# Nanobody design against a resolvase N-terminal domain

The target is the N-terminal domain of a resolvase from Bacillota.

Target sequence: MSVNLVPAVIAVKAGKDKAGQNAIVHQVAQITTKCCYYNVEIVEGFVSFGGLKDIKKEAIKIFEKKAYRYLMIYSPTQFTQNEKEYREFVEELEQFYNIHVKQLRP

Starting nanobody, numbered sequentially along the chain: QVQLVESGGRLVQTGGSLRLSCAASGDTSSLFIMGWFRQAPGKEREFVAAIIWSSGNTYYADSVAGRFTISRDNAKNTVALQMNSLKPEDTAIYYCAAILLKRGGRLKFYWGQGTQVTVSS

Modelled complex:
Amino acid sequence: MSVNLVPAVIAVKAGKDKAGQNAIVHQVAQITTKCCYYNVEIVEGFVSFGGLKDIKKEAIKIFEKKAYRYLMIYSPTQFTQNEKEYREFVEELEQFYNIHVKQLRP
Amino acid sequence: QVQLVESGGRLVQTGGSLRLSCAASGDTSSLFIMGWFRQAPGKEREFVAAIIWSSGNTYYADSVAGRFTISRDNAKNTVALQMNSLKPEDTAIYYCAAILLKRGGRLKFYWGQGTQVTVSS
Repeated sequence: MSVNLVPAVIAVKAGKDKAGQNAIVHQVAQITTKCCYYNVEIVEGFVSFGGLKDIKKEAIKIFEKKAYRYLMIYSPTQFTQNEKEYREFVEELEQFYNIHVKQLRP
Repeated sequence: QVQLVESGGRLVQTGGSLRLSCAASGDTSSLFIMGWFRQAPGKEREFVAAIIWSSGNTYYADSVAGRFTISRDNAKNTVALQMNSLKPEDTAIYYCAAILLKRGGRLKFYWGQGTQVTVSS
């Protein structure tokens, strides 16, 4: 019986230097390893140097070209220290786009 | 627009060695990371090793560190995985992966068809 994988997009946080490139590899490796838990296929990804506003803009832009169901991130603390801001971000994507944000770490 | 072709998978004895190769072709101008993942029957796909294309920096899963070595040949757009001290638990389909970093921060993911590695007792 075939398994229908749910399309997912990953957002990774990067710095400008070699340490930032290492962080990208780590995030991609961890997220890809966990994909089987969520029965997902990673269809696209993007690198962000910004916060939640930057991620939201890119996630919606990709969604408008082709719908997907999961936005995968390593940890919210890479993008914001504000719990309320993060909850609002998650709720907006879920409510208006049916995009479910998944995080690997707190 | 990128094709990945793995080779080198075969049956080997416990304690043996094997070298996998992966060649990237097509539009490889934005090549950022190449690496290897593996998937055993009934298990999750897991990360094995990766190399950052520009710097040559390497990364390994804990389960293979010290036994496997990833290397690149920039001129041929190839990556290799030297696997030493093989164990039955290394039995899996090994997939080559390439990640391109495009303008605007877009990551494009490409996967090879996989090559079977079987380690017998």

All structures and binding outcomes here come from computation, and none has been measured.

## Trial 1: S55->G

The binder's S55, in CDR2, makes no lasting contact with the target. What happens when its side chain is removed?

Result: Predicted binding is essentially unchanged. Glycine makes no steady contact either, and the starting sequence remains the best design so far.

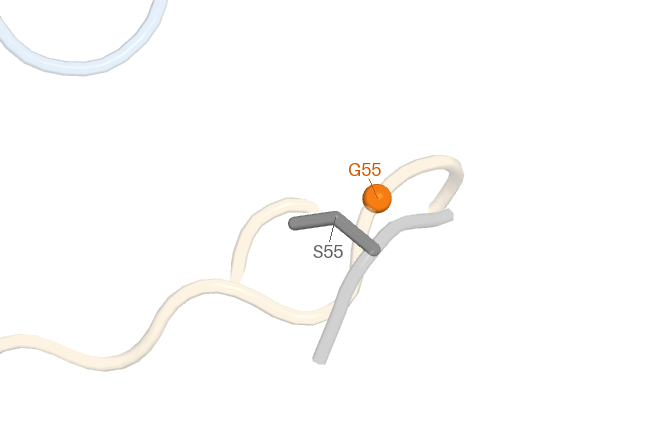
S55->G, with no target residue near enough to draw; close-ups show the old side chain in gray, the new one in orange and target residues in blue. Only one of the repeated predictions is pictured each time, with dashes for its possible hydrogen bonds; the description keeps to bonds found in a majority of the models.

## Trial 2: I52->T

In CDR2, I52 rests against the target's helical residues Q21 and V25. How does a smaller, more polar threonine fare?

Result: The predicted effect is neutral, and the mutation is not kept. Threonine still touches V25. Its contact with Q21 goes, as does one between the binder's W111 and the target's T32, apparently at little cost.

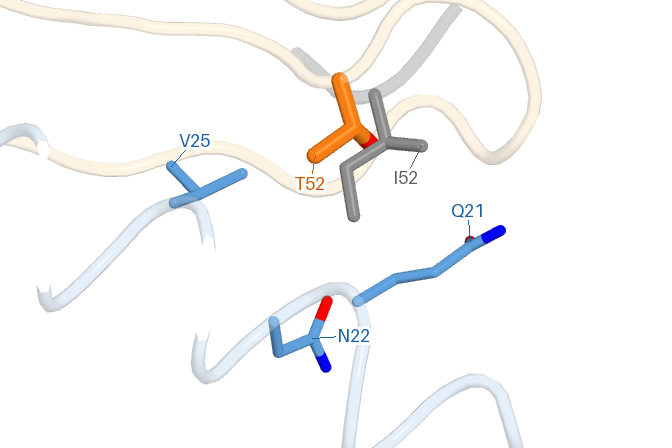
I52->T beside target residues Q21, N22 and V25.

## Trial 3: I33->Y + F109->G

I33 in CDR1 touches the target's V25, while F109 in CDR3 lies against its I10, V28 and I42. What follows from adding a ring at one site and removing one at the other?

Result: The variant is predicted to bind more weakly and has no reliable docked arrangement. Glycine probably leaves a hydrophobic patch uncovered, but the tyrosine could also contribute.

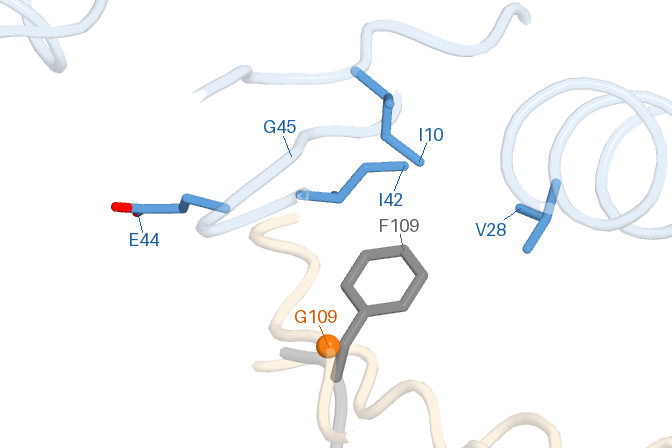
F109->G with target residues I10, V28, I42, E44 and G45.

## Trial 4: L101->I + L107->R

In CDR3, L101 only grazes the target's V47. L107 lies along the target strand G45, F46 and V47, with a backbone hydrogen bond to G45. What do an isomer swap and a new charge do?

Result: The predicted effect is negative, and the binder's placement becomes uncertain. A charged arginine on a nonpolar surface is the likelier cause, though the mutations are not tested separately.

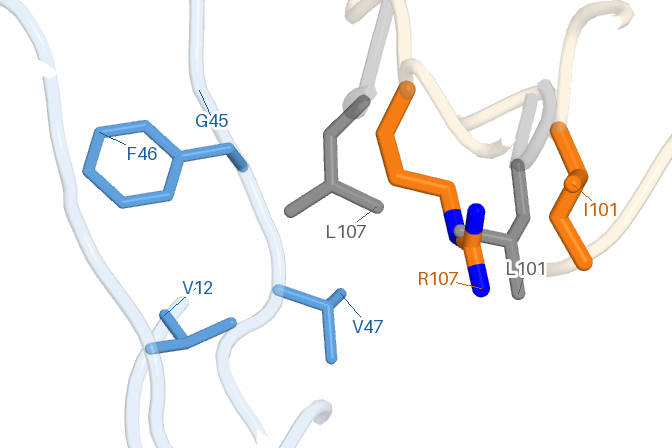
L107->R + L101->I, laid onto the earlier pose, with target residues V12, G45, F46 and V47.

## Trial 5: F32->N

The ring of F32, in CDR1, meets the target's Q21 and I24. Can a small amide take its place?

Result: Asparagine is predicted to impair binding, and no dependable pose emerges. The target's I24 probably needs a broader nonpolar partner.

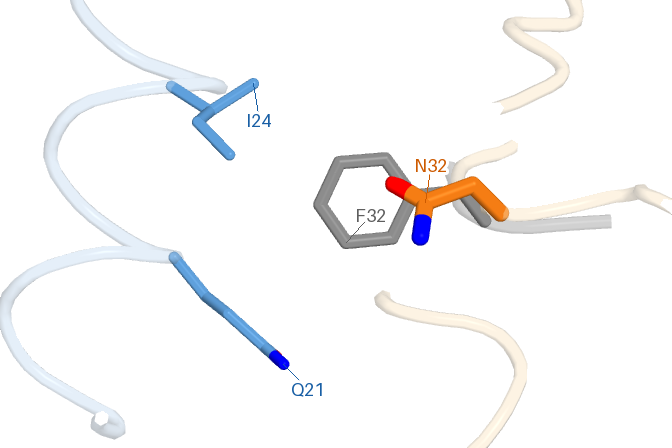
F32->N near target residues Q21 and I24.

## Trial 6: I33->F + L107->S

The binder's I33 contacts the target's V25, and L107 covers the strand from G45 to V47. How does enlarging the first while shrinking the second work out?

Result: This is a predicted loss, with no well-defined complex. Phenylalanine may crowd the helix or serine may expose the strand; this pair cannot distinguish the two.

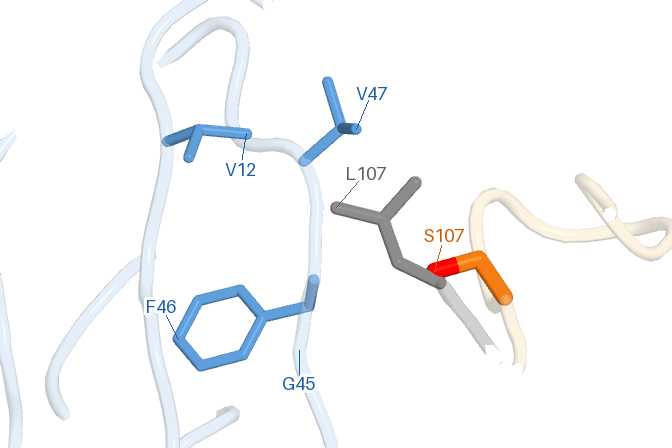
L107->S, superimposed on the earlier pose, with target residues V12, G45, F46 and V47.

## Trial 7: S54->D + F109->S

S54 in CDR2 brushes the target's Q21, and F109 covers its I10, V28 and I42. What comes of an acid at the first site and a small hydroxyl group at the second?

Result: The design is predicted to bind more weakly and cannot be placed with confidence. Both weaker variants that remove the ring at 109 suggest that it matters, although each carries a second mutation.

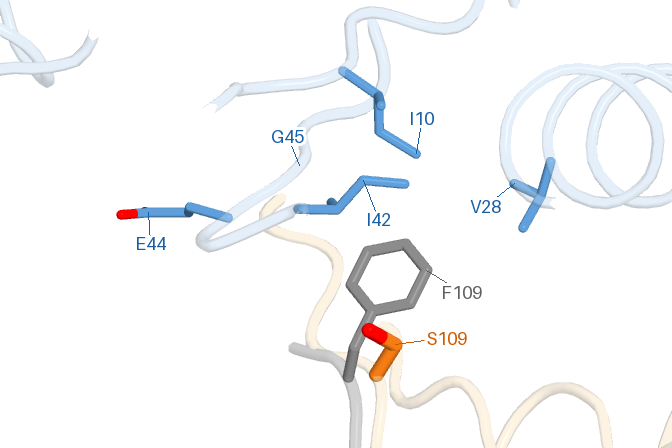
F109->S among target residues I10, V28, I42, E44 and G45.

## Trial 8: L107->S

The binder's L107 both packs against the target's strand and hydrogen bonds to G45 through its backbone. What does serine do as the only mutation?

Result: The predicted effect is negative, again without a trustworthy pose. Serine could offer the same backbone bond, so leucine's nonpolar bulk appears important. This mutation alone could account for trial 6.

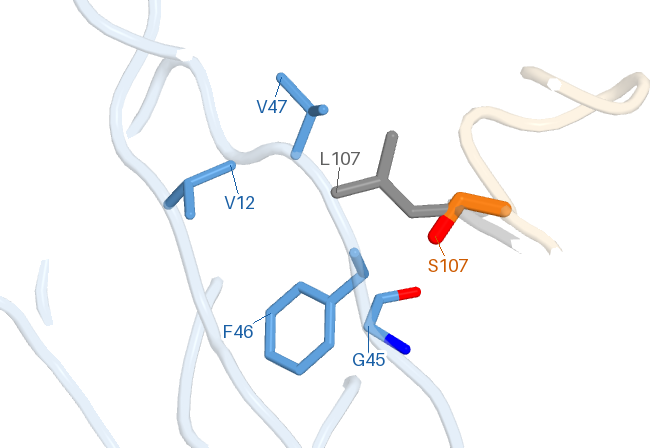
L107->S alone, overlaid on the earlier pose, with target residues V12, G45, F46 and V47.

## Trial 9: R106->V

R106 in CDR3 forms salt bridges with the target's E44 and E58 and touches I62, while sitting near the like-charged K61. Is a neutral valine a better or worse match?

Result: Valine is predicted to impair binding, leaving the pose unresolved. Pairing with the glutamates seems to outweigh any repulsion from the lysine.

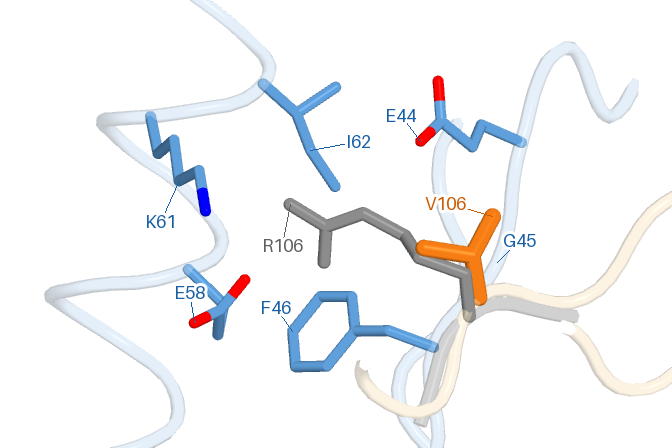
R106->V with target residues E44, F46, E58, K61 and I62.

## Trial 10: G105->F + F109->Y

G105 in CDR3 makes a backbone hydrogen bond with the target's V47, and F109 contacts its I10, V28 and I42. What happens when one gains a ring and the other a hydroxyl?

Result: A large predicted gain makes this the best design so far, and both mutations carry forward. F105 keeps the backbone bond. Y109 stays against I10 and I42, trades V28 for T32 and hydrogen bonds to that threonine. The binder's framework R45 also reaches the target's C36. The new hydrogen bond plausibly helps, but this trial cannot divide the credit.

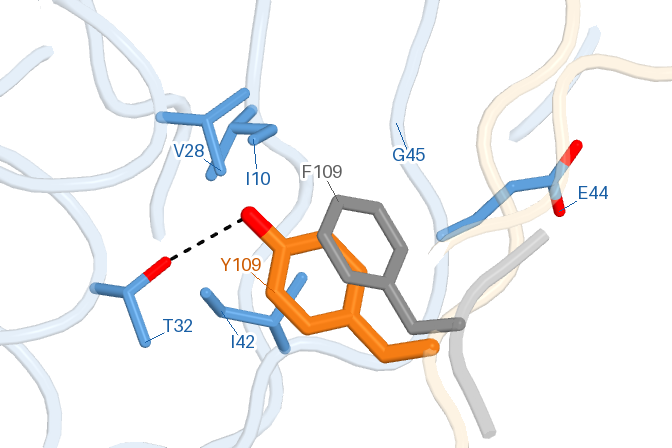
F109->Y with target residues I10, V28, T32 and I42.

## Trial 11: F105->S + L107->F

The binder's F105 and L107 bond through their backbones to the target's V47 and G45, respectively, and L107 also packs along that strand. What if the ring moves from 105 to 107?

Result: Predicted binding stays about level, so neither mutation is adopted. Both backbone bonds survive, S105 touches V47, and F107 extends to the target's I10 and V12. The binder's Y109 picks up the target's V28. Position 107 seems to accept a larger hydrophobic group, though opposing effects could be cancelling.

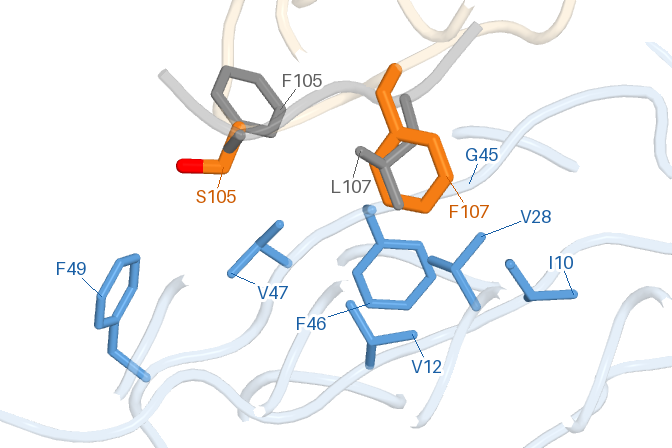
L107->F + F105->S with target residues I10, V12, G45, F46, V47 and F49.

## Trial 12: Y109->N

The binder's Y109 lies against the target's I10, T32 and I42 and hydrogen bonds to T32. Can asparagine, which also forms hydrogen bonds, serve here?

Result: The variant is predicted to bind far more weakly and finds no convincing pose. A short amide probably can neither cover the isoleucines nor reach the threonine.

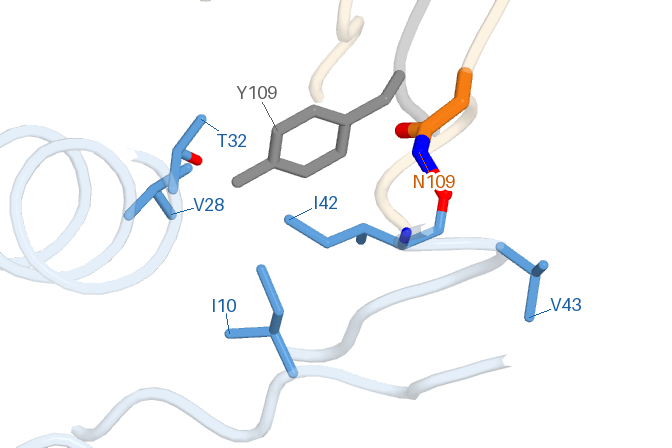
Y109->N near target residues I10, V28, T32 and I42.

## Trial 13: R106->K

The binder's R106 pairs with the target's E44 and E58, packs against E44 and I62, and lies near K61 and K65. Are the two basic side chains interchangeable?

Result: Lysine brings a predicted loss. It holds E44 and stays near K65, but gives up E58 and I62. Arginine's longer reach and broad charged group seem better suited to spanning the glutamates.

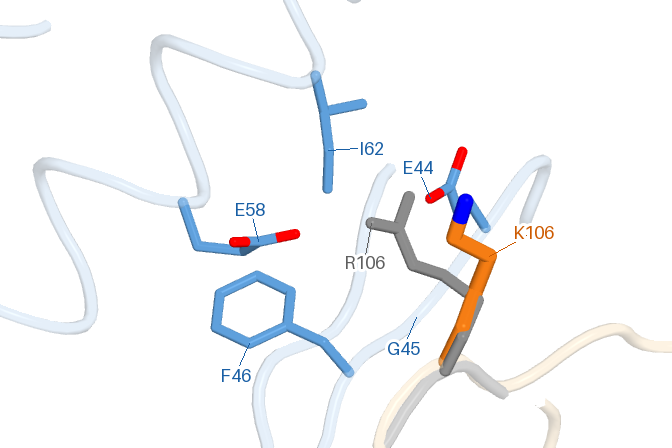
R106->K with target residues E44, E58 and I62.

## Trial 14: F32->Y

In the best design so far, the binder's F32 rests on the target's I24. What does a hydroxyl on this ring change?

Result: The predicted effect is positive, and Y32 joins the best design so far. The ring still meets I24, while the binder's I52 loses touch with the target's Q21. No new hydrogen bond appears, so the contacts leave this gain unexplained.

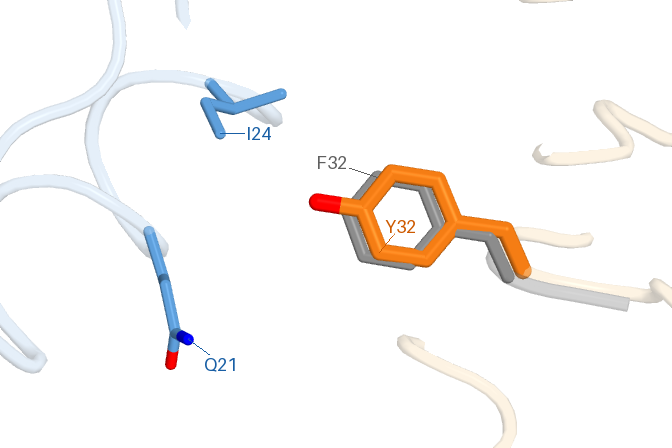
F32->Y beside target residues Q21 and I24.

## Trial 15: F105->I

The binder's F105 now packs against the target's V47 and F49 while keeping its backbone bond to V47. How does a branched hydrophobic side chain compare?

Result: Isoleucine is predicted to impair binding. The bond to V47 remains, but the packing disappears, as does a backbone hydrogen bond from the binder's F47 to the target's T33. Since serine was tolerated alongside F107, isoleucine's branching may matter as well as the missing ring.

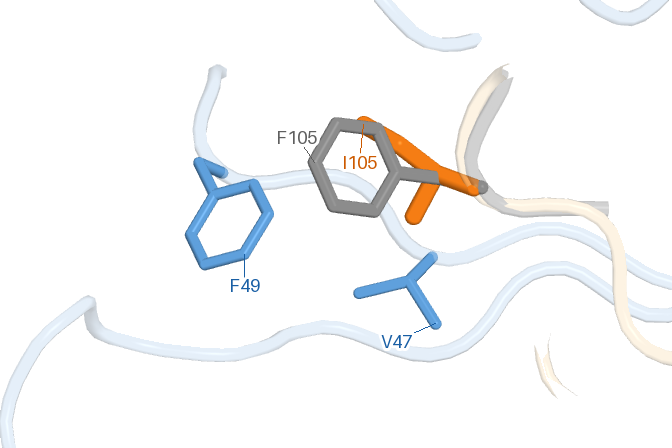
F105->I with target residues V47 and F49.

## Trial 16: N57->Y

N57 in CDR2 only skims the target's N22. What does a much larger tyrosine do here?

Result: It is predicted to improve binding greatly and becomes part of the best design so far. Y57 packs against the target's N22 and V25, and the neighboring binder residue Y59 gains contacts with H26 and A29. The ring probably fills unused space and settles CDR2 against the helix.

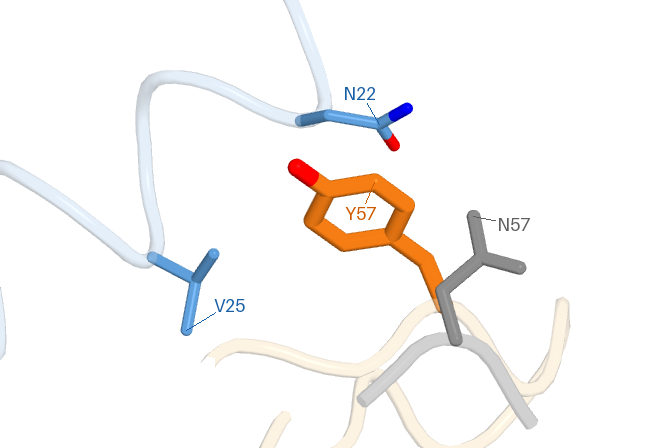
N57->Y with target residues N22 and V25.

## Trial 17: Y57->L

The binder's Y57 covers the target's N22 and V25. Can a nonaromatic hydrophobic residue do the same job?

Result: The predicted loss is large. Leucine hardly reaches N22 and misses V25. The binder's Y59 also parts from the target's A29, and I99 from V28. Tyrosine's length and flat face appear to matter more than hydrophobicity alone.

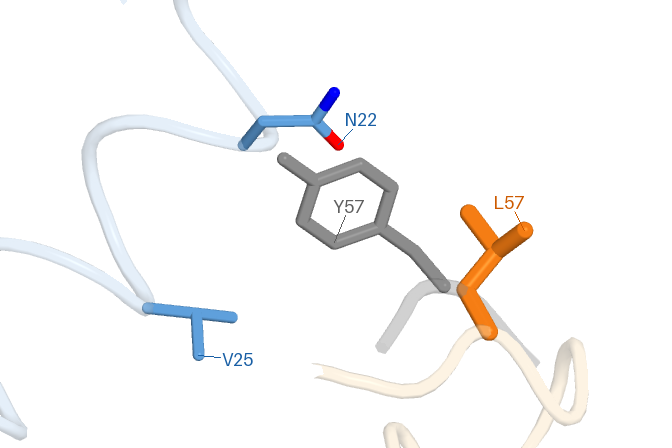
Y57->L with target residues N22 and V25.

## Trial 18: Y57->H + Y59->N

The binder's Y57 meets the target's N22 and V25, while Y59 lies along V25, H26 and A29 and hydrogen bonds to H26. How do smaller polar residues fare at both sites?

Result: The predicted effect is strongly negative. H57 has no stable contact, and N59 retains only V25. Reduced coverage of the helix is the likely reason, with each mutation's share unknown.

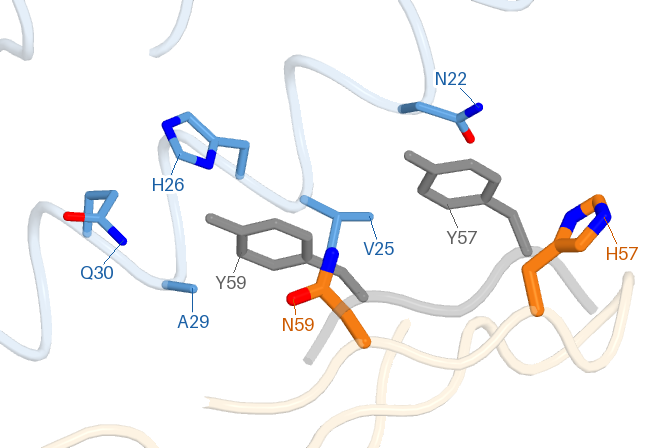
Y59->N + Y57->H with target residues N22, V25, H26 and A29.

## Trial 19: Y109->F

The binder's Y109 contacts the target's I10, T32 and I42, with a hydrogen bond to T32. What happens when only its hydroxyl is removed?

Result: The design is predicted to bind more weakly. F109 keeps I10 and I42 but returns to V28, abandoning T32. The binder's Y57 loses the target's V25, and a new salt bridge from the binder's K108 to the target's E44 does not make up the difference. The hydroxyl therefore probably contributed to the gain in trial 10.

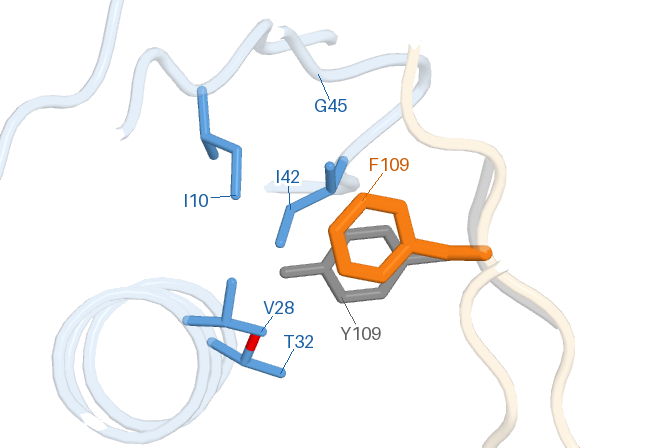
Y109->F with target residues I10, V28, T32 and I42.

## The final design

The overall best comes from trial 16 and carries F32->Y + N57->Y + G105->F + F109->Y. It is predicted to bind far more tightly than the starting nanobody, with a confidently modelled interface.

Final sequence: QVQLVESGGRLVQTGGSLRLSCAASGDTSSLYIMGWFRQAPGKEREFVAAIIWSSGYTYYADSVAGRFTISRDNAKNTVALQMNSLKPEDTAIYYCAAILLKRGFRLKYYWGQGTQVTVSS

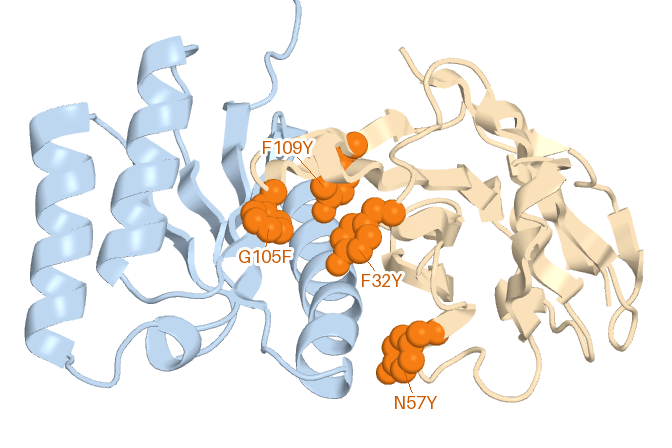
The final complex, with the target in pale blue, the binder in pale orange and side chains that differ from the start as orange spheres.

## What this target wants from a binder

Along the target's strand, the predictions favor a CDR3 that pairs its backbone with G45 and V47. Binder position 107 needs hydrophobic bulk: leucine, or possibly phenylalanine. At 105, phenylalanine reaches the target's F49 and is preferred to isoleucine. Arginine at 106 bridges the target's E44 and E58, and tyrosine at 109 covers I10 and I42 while hydrogen bonding to T32.

Along the target's helix, the predictions favor tyrosines at binder position 32, against I24, and at 57 and 59, across N22, V25, H26 and A29. The binder's I33 and I99 add nonpolar contacts, and its framework extends the interface toward the target's T32, T33, C36 and Y37. Binder positions 52 and 55 tolerate the smaller residues tried.

The predictions argue against small polar side chains at binder positions 32, 107 and 109, and against shortening the tyrosines in CDR2. Even lysine at 106 or phenylalanine at 109 lowers predicted binding, suggesting that reach and hydrogen bonding matter as well as general chemical type.